User: The target is an inorganic diphosphatase from Myxococcota, or possibly one domain of it: MDRRVEVVVEVPRFSPVKRGPSGAVEFISPLPAPFNYGSIPGTLAEDGEPRDVLLLGPRLPRGARGSGLVLGVVRFLDAGVPDPKVIAGERLGAFDRAQLEAFFHVYALAKRLAGRRPTRYEGFVAARDFAHIDALRL
The starting minibinder is: RTVEERKKRRAERLAAGLDTDNAEAYEYFDRVDAVIRALPPKTDEDRAVRERVLRLIDEYESR

Co-folded model of the target and the binder:
């Protein structure tokens, strides 16, 4: 059974990470995300915030709501803390997979150079491959 | 493989009716190449990731 999620876009596809007028910045990736980066409202990740998600498809403006099927999960480690990223959309092609892997490798390297260790991309798990895992309380 | 060589191969593949579905992915790989080469690796892990990313681009572009 396919699962569809709602996504609130926080960083539009191909947009650099932005900071508020105050200049408060947590982290700036040197490479924009290849897809819309946001969160799934009503969920709770390990850090107490909604679950992170990348939404495939055309660029959406910040604050927009989109939806997509859960296609898989990027396993990511950030300063020793598991930080899985949901991948949502209608279809995940070979180009999409390659873009995601490349992005997260660069993202992790930038974080390591900023002193956040251990931080790394740890792989992609397709949605059909976690039938034995109630993975993300979505 | 240089950016120019990749662009030439892309044009040849598109002219042959291949890879018509995501020209944006090719442009993104060029940005990835530039960024990963500009980031100074500090550890063996960093160097391995840089090599992995460059191999990923090359493998994909060799299809």
Where do they meet?

Reply: The binder's second and third helices lie across a largely helical face of the target, from A94 to L113, and reach loop residues including F14 and P30 to P34. Much of this surface is hydrophobic, with charge supplied by target R13, E101, R112, R117 and R120. All structures and binding outcomes here come from calculation, with no measurement behind them.

User: Each mutant is compared with the parent, the best binder so far. What does A23S/V49T/E61A do?

Reply: It is predicted to bind more tightly and becomes the parent. In helix 3, T49 keeps valine's packing against target H105, and its hydroxyl adds a hydrogen bond to target R112. Binder positions 23 and 61 make no steady contact, so T49 is the likeliest contributor, though it is not tested alone.

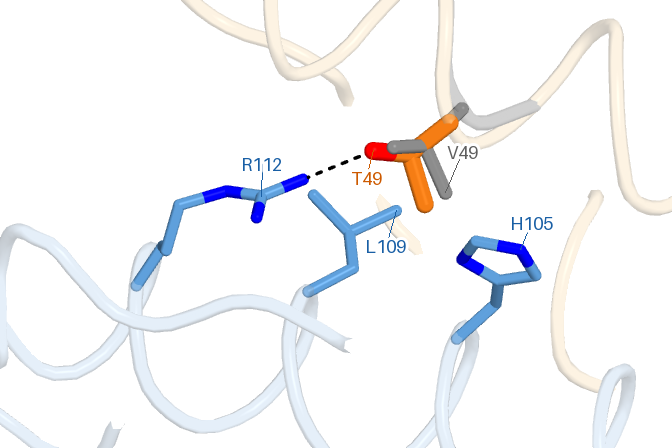
V49T beside target H105, L109 and R112, with the old side chain gray, the new one orange and the target blue. Only one of the repeated predictions is pictured each time, with dashes for its possible hydrogen bonds; the discussion ignores those that don't recur across predictions.

User: What about N22M/V35Y/D46N?

Reply: Predicted affinity is far lower. Binder D46, in helix 3, forms salt bridges with target R112 and R117, whereas neutral N46 only hydrogen-bonds to R112. M22 reaches target F95 and Y35 spreads onto target P30 and V106, but the added packing apparently cannot offset the missing charge.

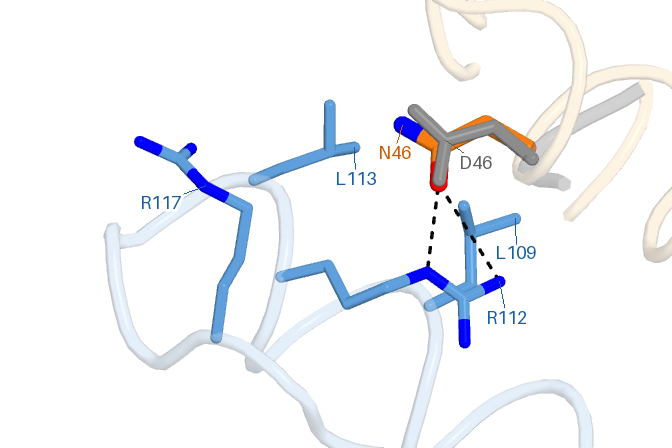
D46N with target L109, R112 and R117.

User: And Y26T/Y28K/E45Q?

Reply: The calculation strongly disfavors it. In helix 2, Y28 rests against target F14, L31 and P34 and hydrogen-bonds to the backbone of P32. K28 keeps only F14, and its charge seems ill suited to this nonpolar patch. T26 loses target F95, and Q45 gives up the salt bridges to target R112 and R120.

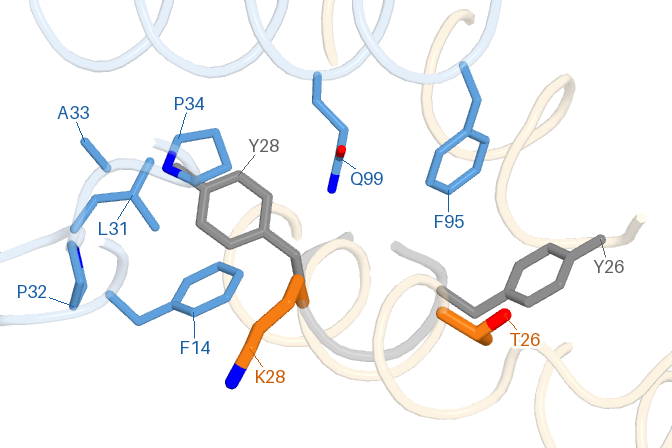
Y28K and Y26T near target F14, L31, P32 and F95.

User: How does N22L/Y28Q/E45Q compare?

Reply: Predicted affinity is about unchanged, so the parent stays. Q28 loses target L31 and P34 but, unlike lysine, preserves the hydrogen bond to the target P32 backbone, which may be why it is tolerated. L22 makes no steady contact. E45Q appears again, so its lost salt bridges alone are unlikely to explain the previous drop.

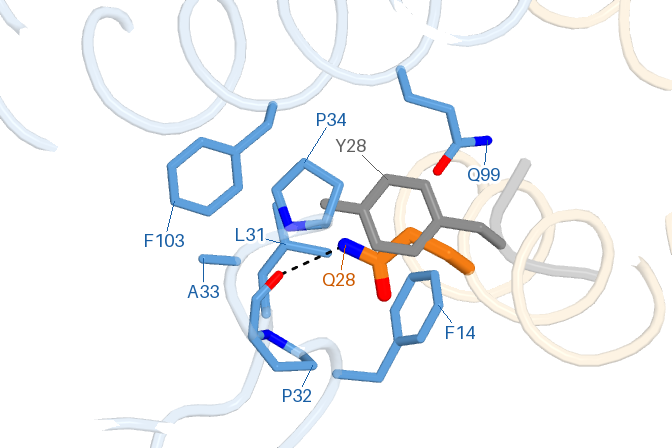
Y28Q with target F14, L31, P32 and P34.

User: What happens with Y26F/K42P/R52Y?

Reply: It underperforms in silico. F26 still touches target F95, and P42, in the loop between helices 2 and 3, still touches target L113. The clearer change is at binder position 52, where a salt bridge to target E101 becomes a hydrogen bond. That may be the cost, although proline could also constrain the loop.

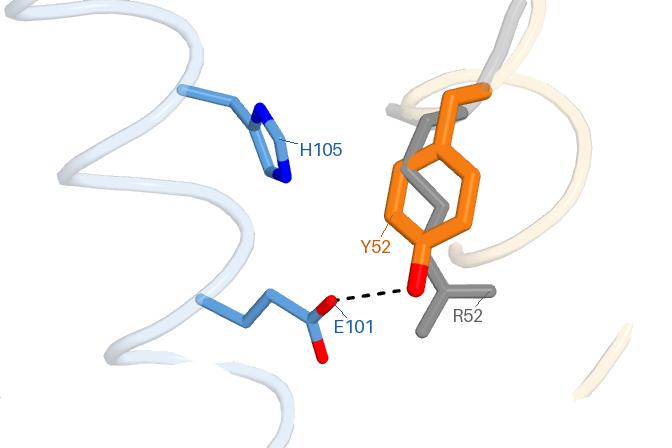
R52Y beside target E101 and H105.

User: What does R31Y/I36E/K42H give?

Reply: A large predicted loss. I36E puts a carboxylate against hydrophobic target V106, where shedding water is probably costly. Binder Y31 contacts target P32 in place of L31, and binder V32 also loses target L31. H42 retains target L113, so the helix 2 substitutions look the more suspect.

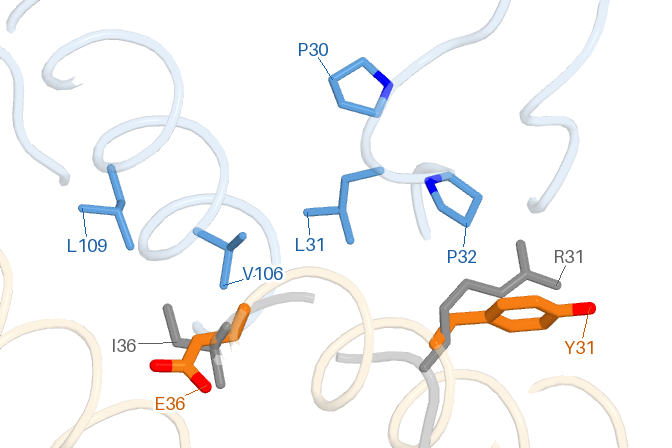
R31Y and I36E near target L31, P32 and V106.

User: And Y28M/D46N/L56M?

Reply: This mutant is predicted to bind much more weakly. M28 packs against target F14, P34 and Q99 but has no polar tip for the P32 backbone. N46 again lacks the arginine salt bridges, and M56, in helix 3, loses target A98. Any of these could contribute.

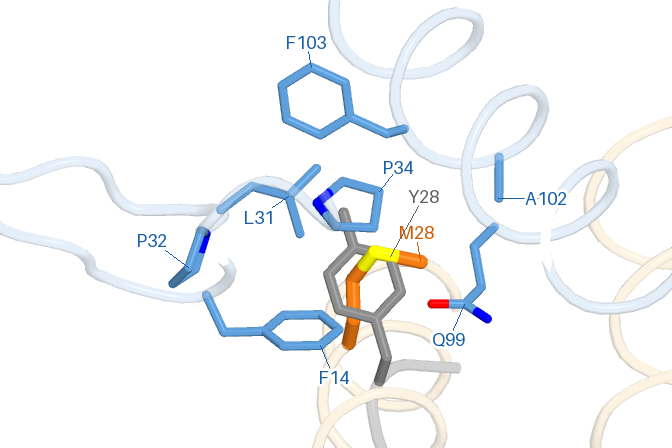
Y28M with target F14, P32, P34 and Q99.

User: How about E45K/D46N/L56F?

Reply: It is strongly disfavored by the calculation, and no reliable bound structure emerges, so new contacts cannot be read. The parent's E45 and D46 face target R112, R117 and R120. Reversing one charge and neutralizing the other plausibly turns attraction into repulsion.

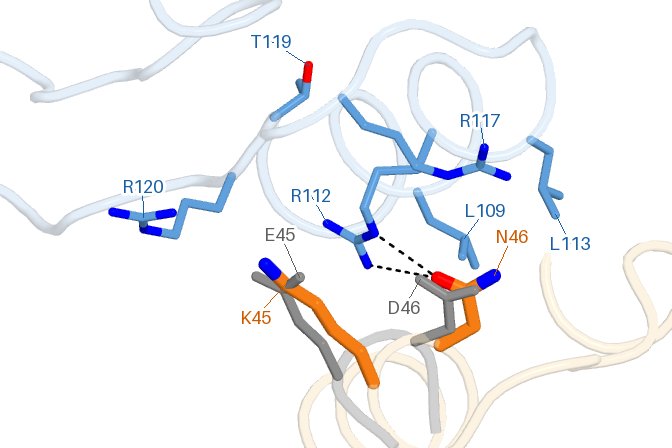
D46N and E45K with target R112, R117 and R120.

User: What about Y26F/V32A/D46Q?

Reply: Predicted affinity falls sharply. Q46 stays against target L109 but has no salt bridge to R112 or R117, and its binder neighbor E45 loses target R120. F26 keeps target F95, while the smaller A32 keeps target L31 and loses A102. The recurring loss of the aspartate is the leading suspect.

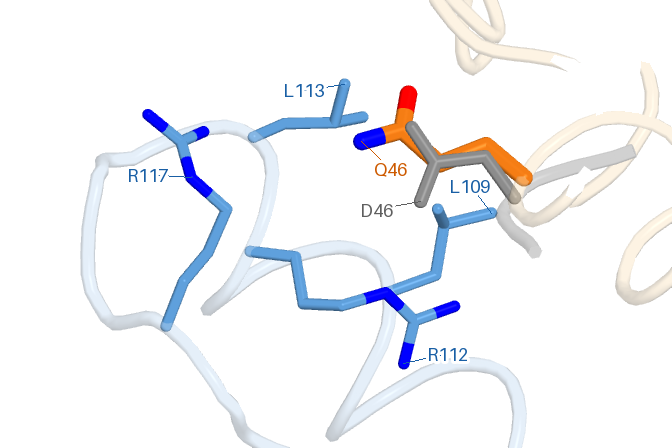
D46Q beside target L109, R112 and R117.

User: And F29L/V35M/L56G?

Reply: The result is a predicted loss. Binder F29 and L56 both cover target A98 from their respective helices. L29 keeps that contact but loses target Q99, and glycine, with no side chain, leaves A98, E101 and A102 altogether and may loosen helix 3. M35 shifts from target L31 to P30.

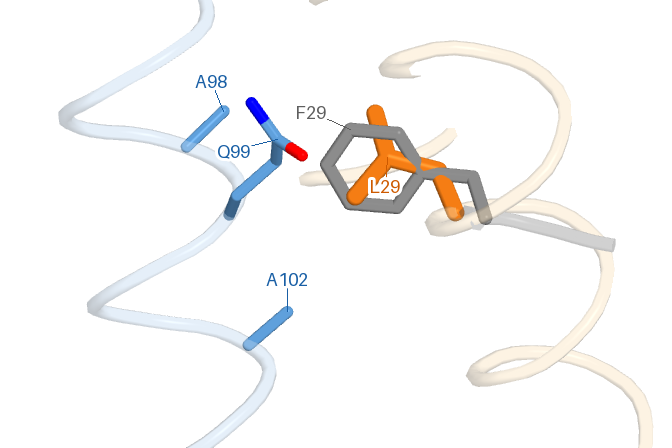
F29L with target A98, Q99 and A102.

User: What does Y28E/D46N/R52I do?

Reply: It underperforms badly in silico, with a placement too uncertain to assign contacts. Chemically, it puts an acid where tyrosine meets the target's nonpolar loop residues, and removes the charges that pair with target R112, R117 and E101. Their separate effects are unknown.

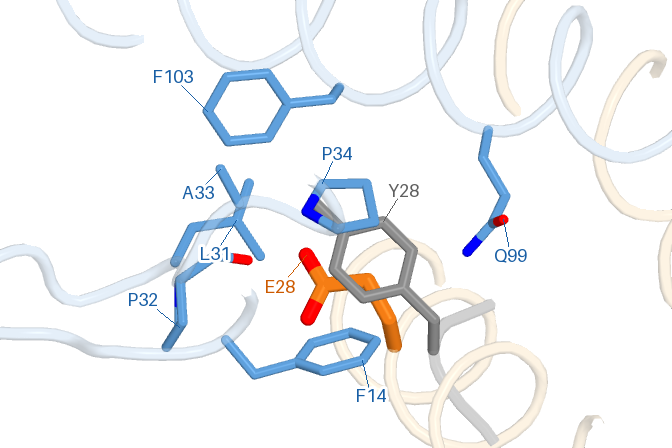
Y28E with target F14, L31, P32 and P34.

User: How does F29H/T43H/Y60F fare?

Reply: It is predicted to bind more weakly. The more polar H29 leaves target A98 and Q99 for F95, which binder Y26 no longer touches. F60 stays on target F95 and A98 and trades A94 for Q99, while H43 in the loop packs against target R117. Disturbed packing around position 29 is a reasonable explanation.

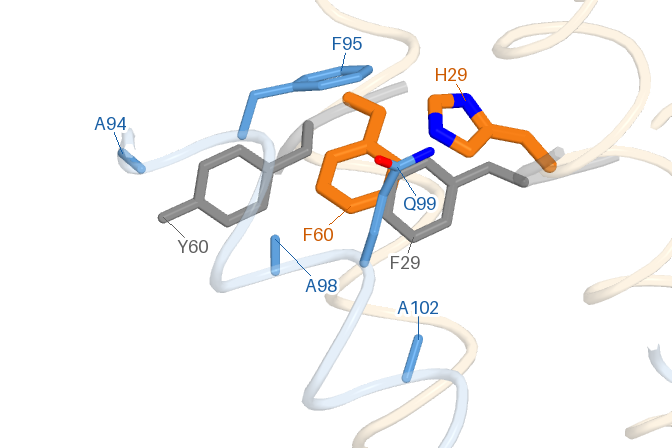
Y60F and F29H near target F95, A98 and Q99.

User: And T43E/D46F/R52T?

Reply: Predicted affinity is much lower. F46 packs against target L109 and L113 but cannot pair with arginine, and T52 keeps target H105 without the E101 salt bridge. E43 finds no steady partner. Binder E45 picks up target R117, apparently too little compensation, and binder L39 and K42 lose target L113.

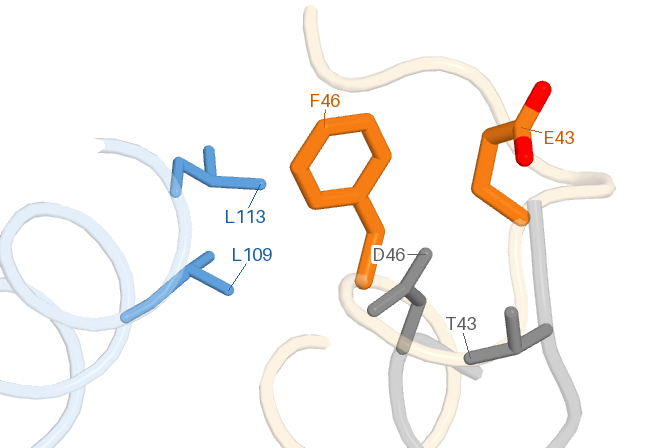
D46F and T43E near target L109 and L113, with the old binder laid onto the new pose.

User: What about F29K/P40I/E45Y?

Reply: The calculation disfavors it. K29 has no steady contact, abandoning the phenylalanine's place on target A98 and Q99. Y45 lies against target R112 without salt bridges, and binder D46 loses target R117. I40, like the proline, only grazes target L113.

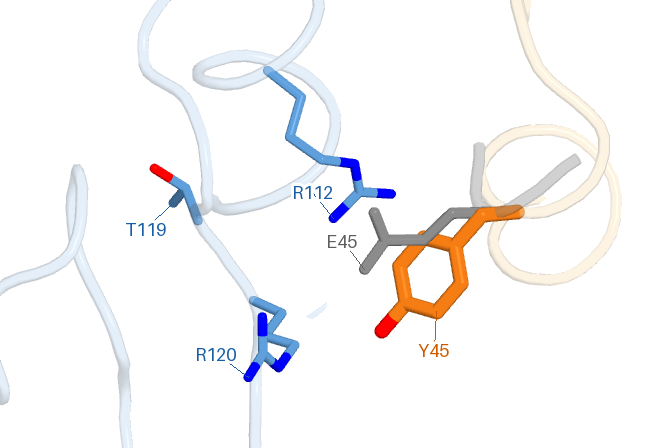
E45Y beside target R112 and R120.

User: And E24S/F29M/E45I?

Reply: It performs about level with the parent in silico and is not carried forward. Flexible, nonpolar M29 keeps target A98 and Q99 and adds F95 and A102, so it seems a workable substitute for the ring. S24 still touches target F14. I45 hardly reaches target R112, again suggesting that this glutamate is dispensable.

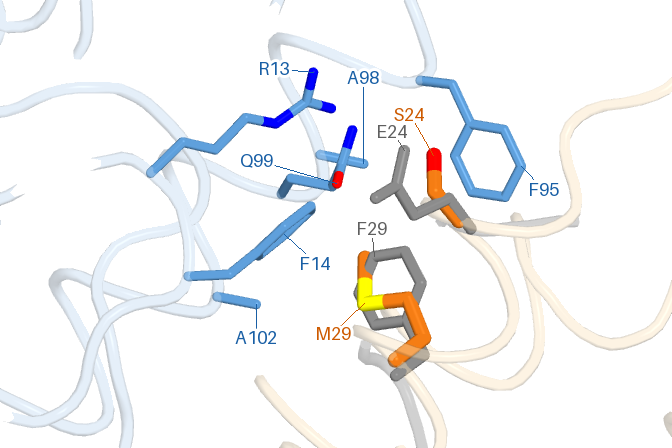
F29M and E24S near target F14, F95, A98 and Q99.

User: What happens with L39N/L56I/Y60F?

Reply: Predicted affinity is lower. The binder's loop residue L39 sits against target L109, A110 and L113, a hydrophobic patch where polar N39 merely brushes L113. I56, branched nearer the backbone, loses target A102. F60 keeps the tyrosine's contacts, which points toward the lost leucines.

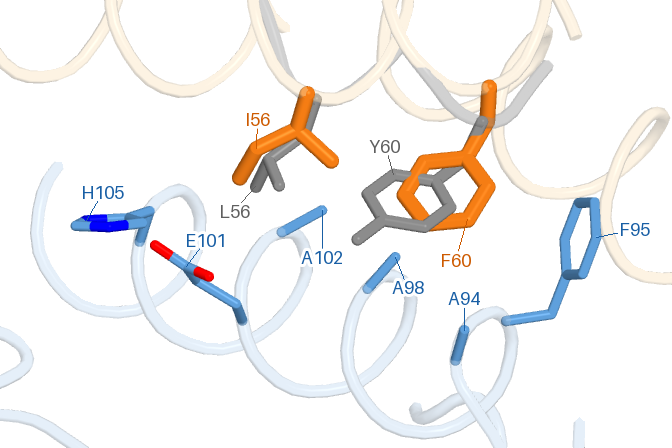
L56I and Y60F with target A94, F95, A98 and A102.

User: How about V32A/Y60F/S62R?

Reply: It outperforms the parent in silico and replaces it. F60 covers target A94, F95 and A98 as tyrosine does, A32 keeps target L31 but loses A102, and R62 has no steady contact. Elsewhere, binder Y28 gains target F103, A25 regains target Q99, and E24 regains a salt bridge with target R13. The smaller alanine might let helix 2 settle differently, but similar gains appear in a disfavored mutant too, so the contacts do not settle the cause.

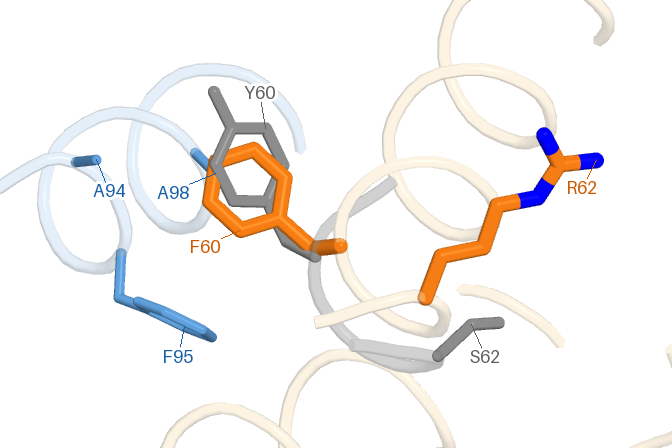
Y60F and S62R, shown with target A94, F95 and A98.

User: And R1M/T20H/E27A?

Reply: The calculation finds essentially no difference, and the parent stays. None of these positions, at the binder's N terminus and in helix 2, steadily touches the target before or after. Binder R31 gains contact with target P32, to no evident benefit.

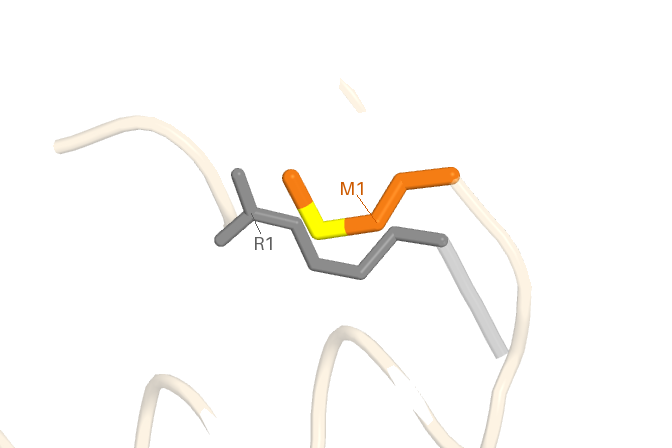
R1M, with no target residue close enough to be drawn.

User: Which design comes out best overall?

Reply: The one carrying A23S/V32A/V49T/Y60F/E61A/S62R, which has a confidently modelled interface and higher predicted affinity than the start: RTVEERKKRRAERLAAGLDTDNSEAYEYFDRADAVIRALPPKTDEDRATRERVLRLIDEFARR

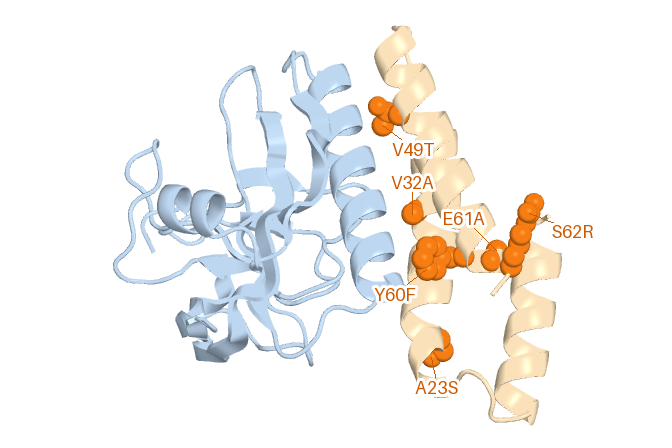
The final complex, with the target pale blue, the binder pale orange and side chains that differ from the start as orange spheres.

User: What does this target want from a binder?

Reply: The predictions most consistently favor aspartate at binder position 46, facing target R112 and R117. Every mutant replacing it fares far worse, though each carries other substitutions. They also favor R52 opposite target E101 and a small hydroxyl, T49, beside target H105 and R112. Binder E45 looks more negotiable.

At binder position 28, they favor tyrosine, or glutamine, able to hydrogen-bond to the target P32 backbone. The remaining surface calls for nonpolar side chains: phenylalanine or methionine at 29 and leucine at 56 over target A98, I36 against target V106, L39 against target L109 and L113, and an aromatic ring at 60 by target F95. Alanine suffices at binder position 32.

They argue against removing the charges at 46 and 52, putting lysine at 45, placing charge at 28, 29 or 36, and replacing L39 or L56. Extra packing elsewhere does not appear to repay those losses.